# Reading a Binding Site Through Its Substitutions

A single tryptophan stands in a loop among many aspartates: one broad aromatic surface in a strongly acidic neighbourhood. What should a binder bring to such a place?

The target is the DUF3052 domain-containing protein from Actinomycetes, and the binder is a nanobody. Every structure and every outcome below is computed, not measured in a laboratory.

Target sequence: MSTTAGHAEGQRSSVELRLRAEKLGFSAGQVVQEIGYDTDVDEDLRRAIEEVTGNALVGADYDDVVDAVLLWWRDGDGDLVDALVDALTSLADGGTVWVLSPKAGRPGHVEPSDITEAAPTAGLAQTSTVSAGRDWSGARLVAPRSKRR

Starting nanobody: DVQLVESGGGLVHPGGSLRLSCAASGRTSSVFAMGWFRQAPGKDREFVAAIGRRGLNTYYADSVQGRFTISRDNDKNSVYLQMNSLKPEDTAVYYCAAARYNVLSYSESKYKYWGRGTQVTVSS

Predicted structure:
């Protein structure tokens, strides 16, 4: 019985990232808006989300409803409440905002309480926090279900 | 709060160059996306360029792409616009703007703080 010591890192990383994108709740056909892109983002995760949805990520000036917002957020990126209010404006009823922030101990780490406090102020409810990869933590925020508002 | 002051405007002949500067002051410890807008007489204010918090991610209006370069120096809380190959249609008041968070956008609604502007005139 032998264990293969060297995995095909590229293939296994791609499969792992696609499964992670699906675990984050992304699915085929979704339109996902990306805010806060910079050189530090997880490019493999971005590609995995696009692969699962079948759509390129759309930017801040996209002028239609989105199913989810992917917000890359670091300490020093500004006013989180304003970013979340803008995200909610674009979001379909019951849609999700993922706040992706550097994990504890990494540059730009955001105190979890800052996200927890900002969410209700912006009209969003935080439902979970997960690992989104080696360097990034993800906080899942959901829009309230709207009836006729 | 955040205050923005532009400088470097002036009169220049077509084909000339100018470098605009924008210094931020007040609560500048936060890193924000910043941009330049311009307004010609009798026209709506329009987007020129934006730069992300780290100074690497940039966004340009089509009309200035390849002629203008936005940059920033976070140690000096400043953003710059190098304007080359200037044309008469570049004549405008140029405004520095700061977003309240790290977003690159051509929409004025993403920008909370605005400078008073500096005049650029491109004329024979």
């Amino acid at each position: 019985m032998s264990t293969t010591a060297g995995h095909a890192e590229g293939q296994r990383s791609s499969v792992e990232l696609r499964l992670r994108a699906e675990k984050l709740g992304f699915s085929a056909g979704q339109v996902v808006q990306e805010i806060g892109y910079d050189t530090d983002v997880d490019e493999d995760l971005r590609r995995a989300i696009e692969e699962v949805t079948g759509n390129a990520l759309v930017g801040a000036d996209y002028d239609d409803v989105v199913d989810a917002v992917l917000l890359w957020w670091r300490d020093g990126d500004g006013d989180l409440v304003d970013a979340l209010v803008d995200a909610l404006t674009s979001l379909a009823d019951g849609g999700t905002v993922w706040v992706l922030s550097p994990k504890a101990g990494r540059p730009g780490h955001v105190e979890p309480s800052d996200i927890t406090e900002a969410a209700p102020t912006a009209g969003l409810a935080q439902t979970s926090t997960v690992s989104a990869g080696r360097d990034w933590s993800g906080a899942r925020l959901v829009a309230p279900r709207s009836k006729r508002r | 709060d955040v205050q923005l002051v532009e400088s470097g405007g002036g009169l220049v002949h077509p084909g000339g160059s100018l470098r605009l500067s924008c210094a931020a002051s007040g609560r500048t410890s936060s890193v924000f996306a910043m941009g330049w807008f311009r307004q010609a007489p009798g026209k709506d204010r329009e987007f020129v360029a934006a730069i992300g918090r780290r100074g690497l991610n940039t966004y340009y209006a089509d009309s200035v792409q390849g002629r203008f370069t936005i940059s920033r120096d976070n140690d000096k809380n400043s953003v710059y616009l190098q304007m080359n190959s200037l044309k008469p249609e570049d004549t405008a008041v140029y405004y520095c703007a700061a977003a309240r968070y790290n977003v690159l956008s051509y929409s004025e609604s993403k920008y909370k703080y605005w400078g008073r502007g500096t005049q650029v005139t491109v004329s024979s």

Residues are numbered sequentially along each chain, not by an antibody scheme. The tryptophan is W73. Around it lie the target's loop acids D38, D40, D61, D63, D77 and D79, and the helix acids D82 and D86. The starting nanobody is the first reference; a design replaces it only if it is predicted to bind better.

## 1. L56F, R100K, Y101L, S105D

What follows when L56 in CDR2 becomes aromatic while, in CDR3, R100 becomes lysine, Y101 becomes leucine and S105 becomes an acid?

Result: This design is expected to be a far weaker binder, and the reference stays. Before the change, L56 packs on T39, R100 forms salt bridges with D79 and D82, Y101 packs on W73 and its neighbours and H-bonds to D86, and S105 H-bonds to D61. Afterwards the model finds no dependable placement for any of the four. S105D probably hurts by setting a negative charge near D61, but the four effects cannot be separated.

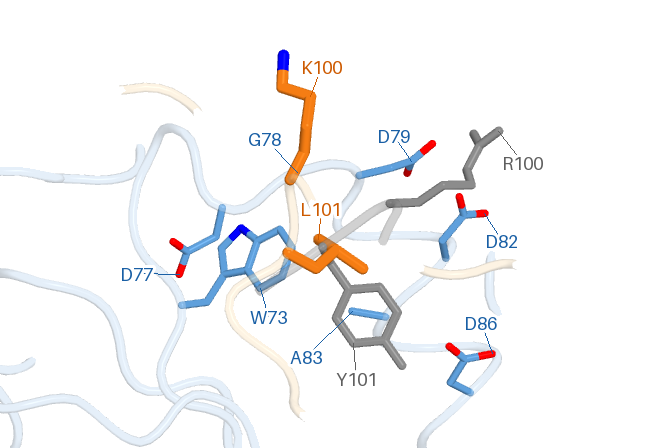
Y101L and R100K near W73, D79, D82 and D86 of the target, with the old side chains gray, the new ones orange and the target's residues blue. In every panel, a dashed line is a polar contact in that particular model; a bond that most other predictions lack is treated as absent in the text.

## 2. Y106S

Y106 sits late in CDR3. What does exchanging its large ring for a small hydroxyl side chain do?

Result: A stronger binder is expected, and this design becomes the reference. Y106 packs on D61 and makes a backbone H-bond to it. S106 keeps the backbone bond and adds a side-chain H-bond to D61. Elsewhere, the binder's Y59 now packs on and H-bonds to D61, and K110 gains a salt bridge with D86. The smaller side chain may leave more room around D61.

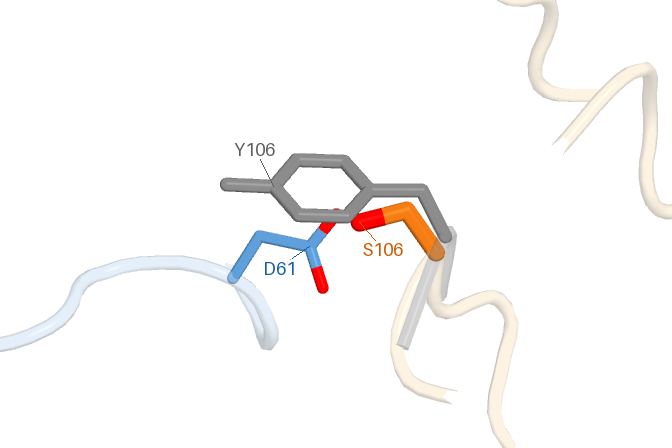
Y106S beside D61 of the target.

## 3. Y101F

In CDR3, tyrosine and phenylalanine differ by one hydroxyl. How much does it matter at position 101?

Result: Without it, the design is expected to be a weaker binder, so the reference is kept. F101 still packs on W73, D82, A83 and D86, but it loses the H-bond to D86 and the contact with G78. R100 gains a salt bridge with D79, while R53 loses its packing on G76 and its salt bridge with D77. The likeliest reason is the missing hydroxyl, which leaves D86 without a polar partner here.

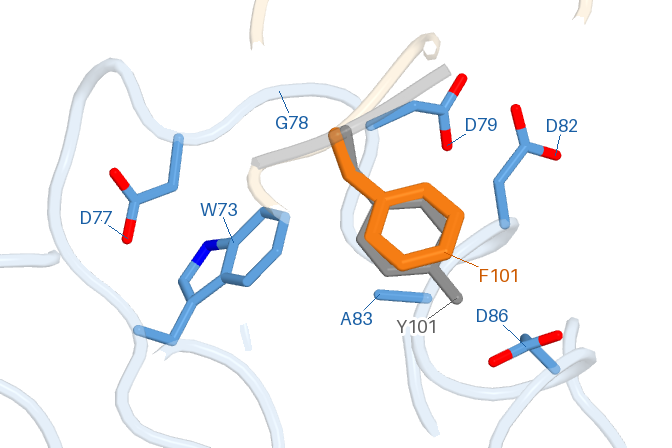
Y101F near W73, G78, D82 and D86 of the target.

## 4. V103I, S106R

Both positions are in CDR3. What comes of a slightly larger greasy side chain at 103 together with a positive charge at 106?

Result: The pair is expected to be a weaker binder, and the reference does not change. I103 keeps V103's packing on I35 and also reaches A60. R106 keeps the backbone H-bond to D61 and trades serine's side-chain H-bond for packing and a salt bridge. R100 gains a salt bridge with D79, but R53 loses its contacts with G76 and D77. Those losses may outweigh the gains; the contacts do not settle it.

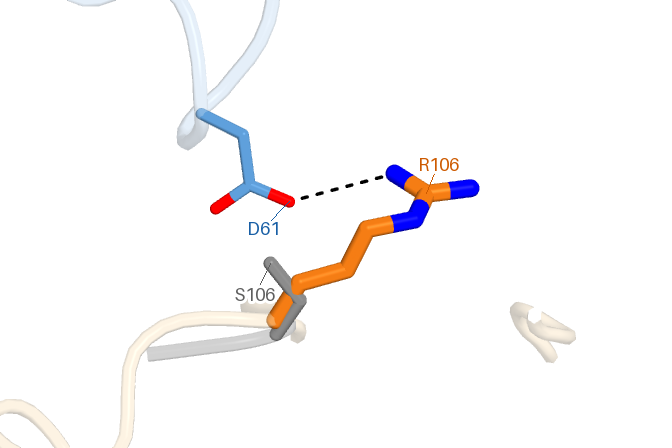
S106R beside D61 of the target.

## 5. Y59I

Y59 lies at the end of CDR2. Can a branched aliphatic side chain stand in for its polar ring?

Result: Prediction says no: the design is expected to be a weaker binder, and the reference holds. Y59 packs on D61 and H-bonds to it, whereas I59 hardly meets it. K110 also loses its salt bridge with D86, although R100 gains packing and a salt bridge at D79. Isoleucine has no polar group to offer an aspartate, which probably explains part of the drop.

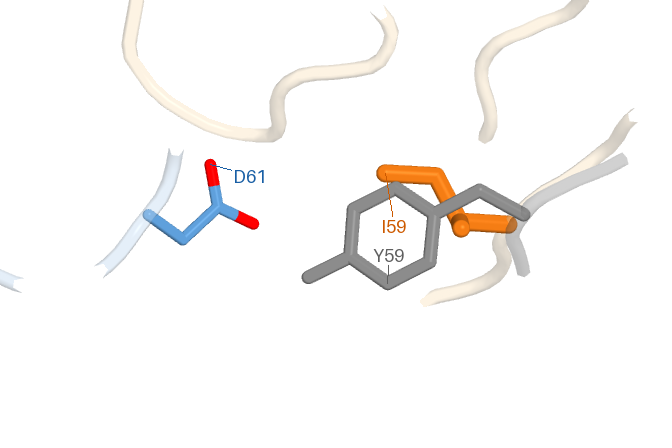
Y59I beside D61 of the target.

## 6. S105A

Here the CDR3 serine at 105 loses only its hydroxyl. Does the prediction notice?

Result: Hardly. The design is expected to bind about as well as the reference, which therefore remains. S105's H-bond to D61 disappears, leaving A105 only slight contact with A60 and D61. R100's backbone pairing with D79 and Y101's packing on G78 go too. The serine H-bond seems to contribute little by itself, though the contacts do not show why the other losses cost nothing.

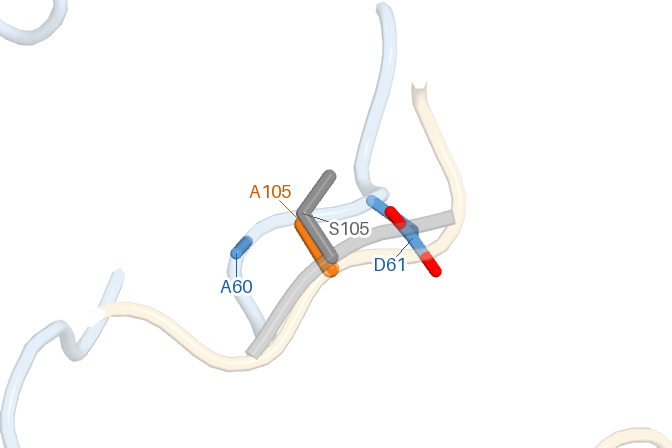
S105A near A60 and D61 of the target.

## 7. R100N

What if R100 in CDR3 becomes asparagine, polar but uncharged?

Result: It is expected to be a weaker binder than the reference, which stays in place. The backbone pairing with D79 survives, but R100's packing and salt bridge with D82 shrink to a single H-bond. R53 also loses its contacts with G76 and D77. A neutral side chain cannot form a salt bridge with an aspartate, a plausible cause of the decline.

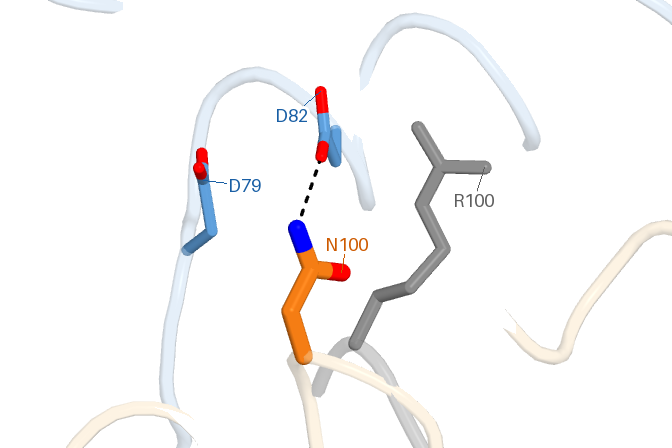
R100N near D79 and D82 of the target.

## 8. S105N, K110H

Two CDR3 positions change: S105 gains a larger polar group, and K110 gives way to histidine. What is the combined effect?

Result: Together they are expected to make a weaker binder, and the reference stands. N105 loses the H-bond to D61. H110 loses K110's packing and salt bridge with D86, keeping only slight contact. F32 and R53 also let go of G76. Histidine is mostly uncharged at neutral pH, so it is probably a poorer partner for D86, but the pair does not isolate that effect.

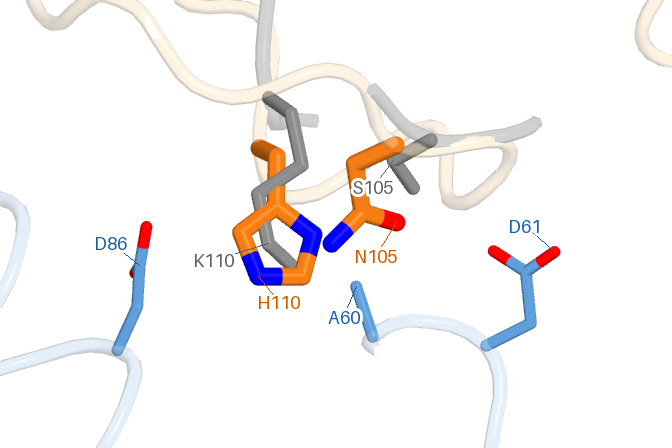
S105N and K110H near A60, D61 and D86 of the target.

## 9. Y59F, Y101S, V103L, S106Y

Now Y59 in CDR2 loses its hydroxyl, while in CDR3 Y101 loses its ring, V103 becomes leucine and S106 returns to tyrosine. Where does that leave the design?

Result: Far behind: it is expected to be a much weaker binder, so the reference is unchanged. In the reference, Y59 and S106 H-bond to D61, V103 packs on I35, and Y101 covers W73 and H-bonds to D86. None of the new side chains settles into a dependable position. Losing the aromatic surface at 101 is a likely contributor, but no single substitution can be blamed.

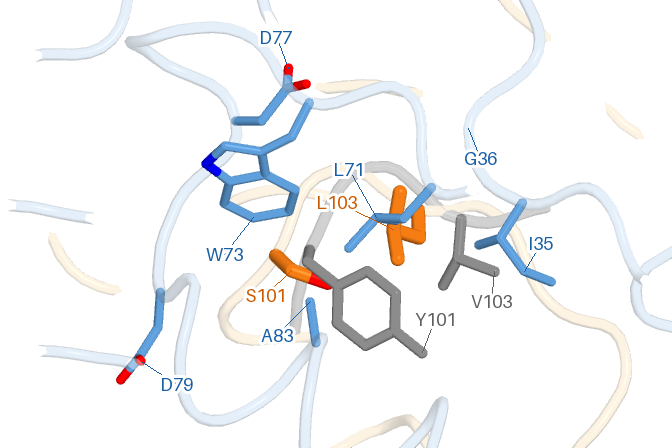
Y101S and V103L near I35, W73, D77 and A83 of the target.

## 10. F32Y, S105L

F32 in CDR1 gains a hydroxyl, and S105 in CDR3 becomes a bulky greasy residue. Which way does the prediction move?

Result: Sharply down. A far weaker binder is expected, and the reference is retained. Y32 still packs on D77 and G78 but leaves G76. L105 gives up the H-bond to D61 and packs on A60 instead. R100 gains contacts with D79, while R53 loses its own with G76 and D77. Leucine's greasy bulk may suit this acidic spot poorly, yet the contacts do not account for so large a fall.

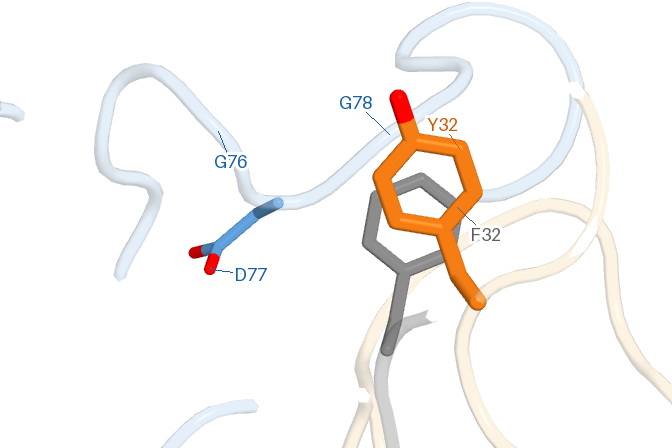
F32Y near G76, D77 and G78 of the target.

## 11. S106P

What does a rigid, nonpolar proline do at position 106 of CDR3?

Result: The design is expected to be a weaker binder, and the reference carries on. S106 makes both a backbone and a side-chain H-bond to D61; P106 keeps neither and only packs there. S105 also loses its H-bond to D61, and K110 its salt bridge with D86. Proline's side chain has no polar group to replace serine's, which probably matters beside an acid.

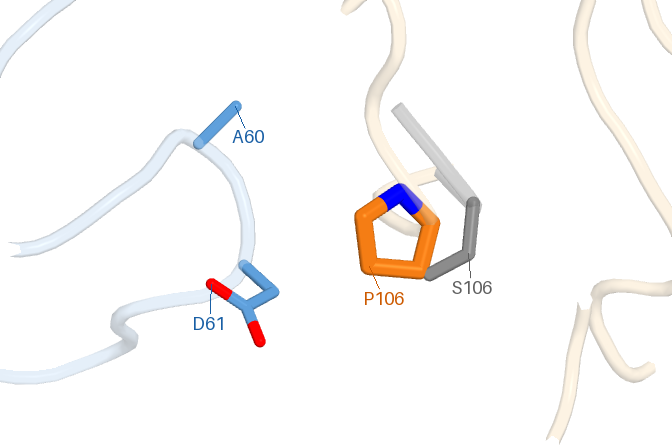
S106P near A60 and D61 of the target.

## 12. S30L, F32N, S106Y, S107K

Two CDR1 positions change, S30 to leucine and F32 to asparagine. In CDR3, S106 becomes tyrosine again and S107 becomes lysine. What is the net result?

Result: A stronger binder is expected, and all four substitutions are carried forward. Position 30 has no steady target contact before or after. N32 swaps F32's packing on G76 and G78 for H-bonds to the backbone of G76 and D77. Y106 keeps the backbone H-bond to D61 and packs there. K107 packs on D61 and forms a salt bridge with D63, and R100 gains one with D79. Y59 and K110 each lose some packing. The new lysine's charge suits its acidic surroundings and may help, but its share is not isolated.

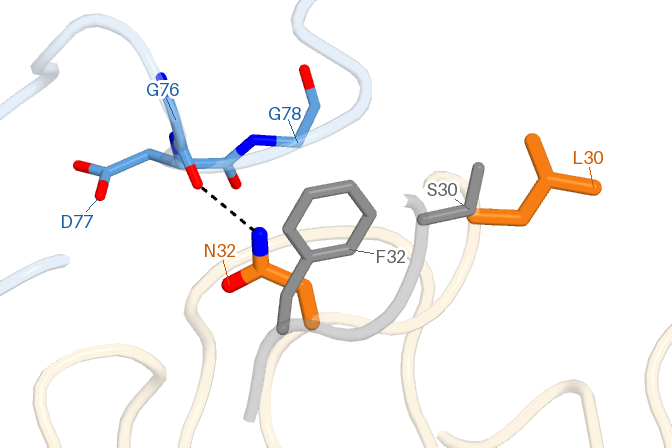
F32N and S30L near G76, D77 and G78 of the target.

## 13. N32G, S105T

At 32 in CDR1, the side chain is removed altogether; at 105 in CDR3, serine becomes threonine. Is the sum a gain or a loss?

Result: A gain: the design is expected to be a stronger binder and becomes the reference. G32 gives up N32's H-bonds and only grazes D77, while T105 keeps the H-bond to D61. Elsewhere, Y59 packs on D61 again, R100 packs on D82 and Y101 reaches I35. These added contacts may compensate for what position 32 loses, but the two substitutions cannot be told apart.

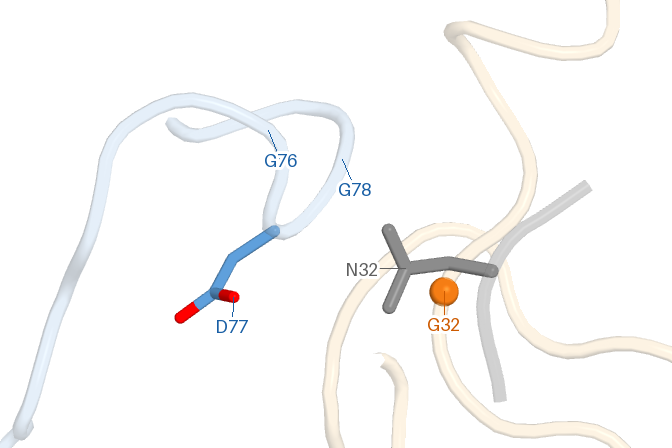
N32G near G76, D77 and G78 of the target.

## 14. R54P, Y59G, Y101R, N102G

R54 and Y59 in CDR2 become proline and glycine; Y101 and N102 in CDR3 become arginine and glycine. What becomes of the interface?

Result: The design is expected to be a far weaker binder, and the reference stays. Beforehand, R54 forms a salt bridge with D40 despite the like charge of R74 nearby, Y59 holds D61, Y101 packs on W73 and H-bonds to D86, and N102 pairs with the backbone of D77. Afterwards none of the four has a dependable position. Proline cannot replace R54's charge opposite D40, a probable part of the loss, though the rest is entangled.

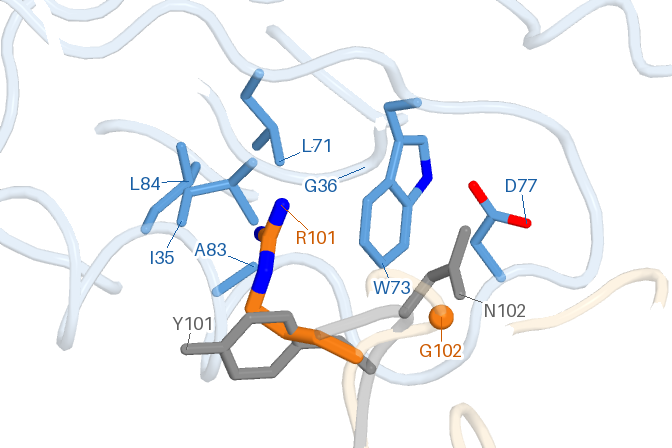
Y101R and N102G laid onto the earlier design's pose, near I35, W73, D77 and A83 of the target.

## 15. R53W, K107R

R53 in CDR2 becomes a large aromatic, and K107 in CDR3 becomes the other common positive residue. Does the interface benefit?

Result: It does not, by prediction: a weaker binder is expected, and the reference remains. W53 keeps the H-bond to the backbone of G76 and adds packing. R107 still packs on D61 and H-bonds to the backbone of Y62, but its other backbone H-bond moves from D61 to A60, and the salt bridge with D63 is gone. That lost charge pairing is a possible reason, although the pair leaves it unproven.

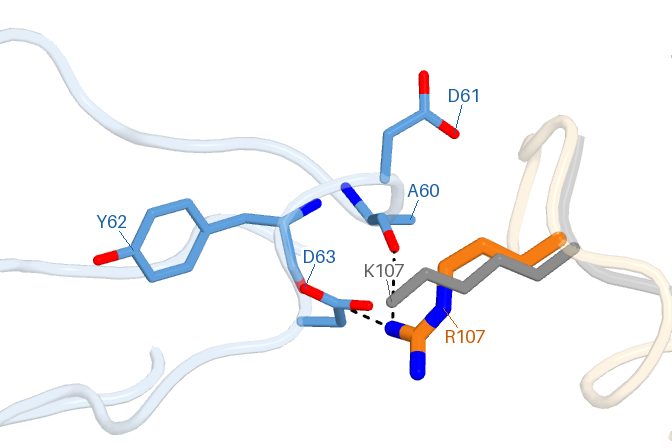
K107R near A60, D61, Y62 and D63 of the target.

## The final design

The best design is the one from section 13. It differs from the start by S30L, F32G, S105T and S107K, with tyrosine back at 106, and is expected to be a far stronger binder than the starting nanobody.

Final nanobody: DVQLVESGGGLVHPGGSLRLSCAASGRTSLVGAMGWFRQAPGKDREFVAAIGRRGLNTYYADSVQGRFTISRDNDKNSVYLQMNSLKPEDTAVYYCAAARYNVLTYKESKYKYWGRGTQVTVSS

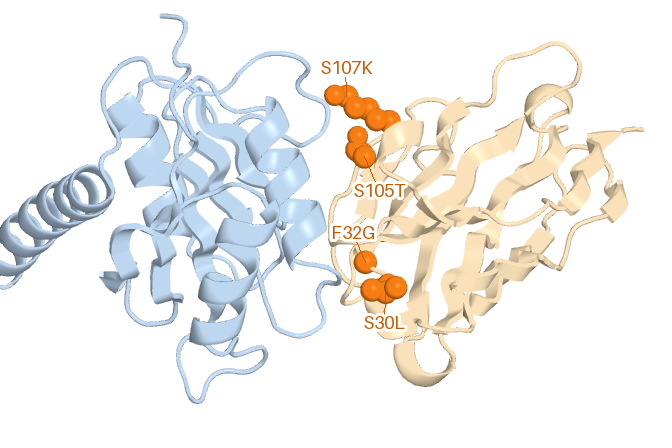
The whole final complex, with the target pale blue, the binder pale orange and the side chains that differ from the start as orange spheres.

## What this target wants from a binder

The predictions favor a binder that meets the acids with positive or H-bonding side chains and keeps one aromatic residue against W73. Position 101 has the clearest demand: a tyrosine, whose ring packs on W73 and whose H-bond reaches D86. Phenylalanine alone is predicted to weaken binding, and leucine, serine and arginine all appear only in far weaker combinations.

At 100, arginine is favored for D79 and D82; neutral asparagine alone does worse. At 59, tyrosine suits D61 better than isoleucine. Positive residues at 54, 107 and 110 match D40, D63 and D86, but their replacements were tried only in combinations, so the evidence is weaker. Lysine at 107 appears in the best design, and arginine there, changed alongside R53W, does not improve it.

Position 105 is more forgiving: alanine is about neutral and threonine is accepted, while designs with aspartate, asparagine or leucine fare worse, always alongside other changes. Position 106 depends on context, since serine improves the start yet tyrosine returns in the best design; proline is disfavored. At 32, glycine sits in the best design, so a large side chain does not seem necessary there.

What to avoid, then, is added negative charge near D61, greasy replacements for the polar residues that face the aspartates, and any loss of the tyrosine over W73.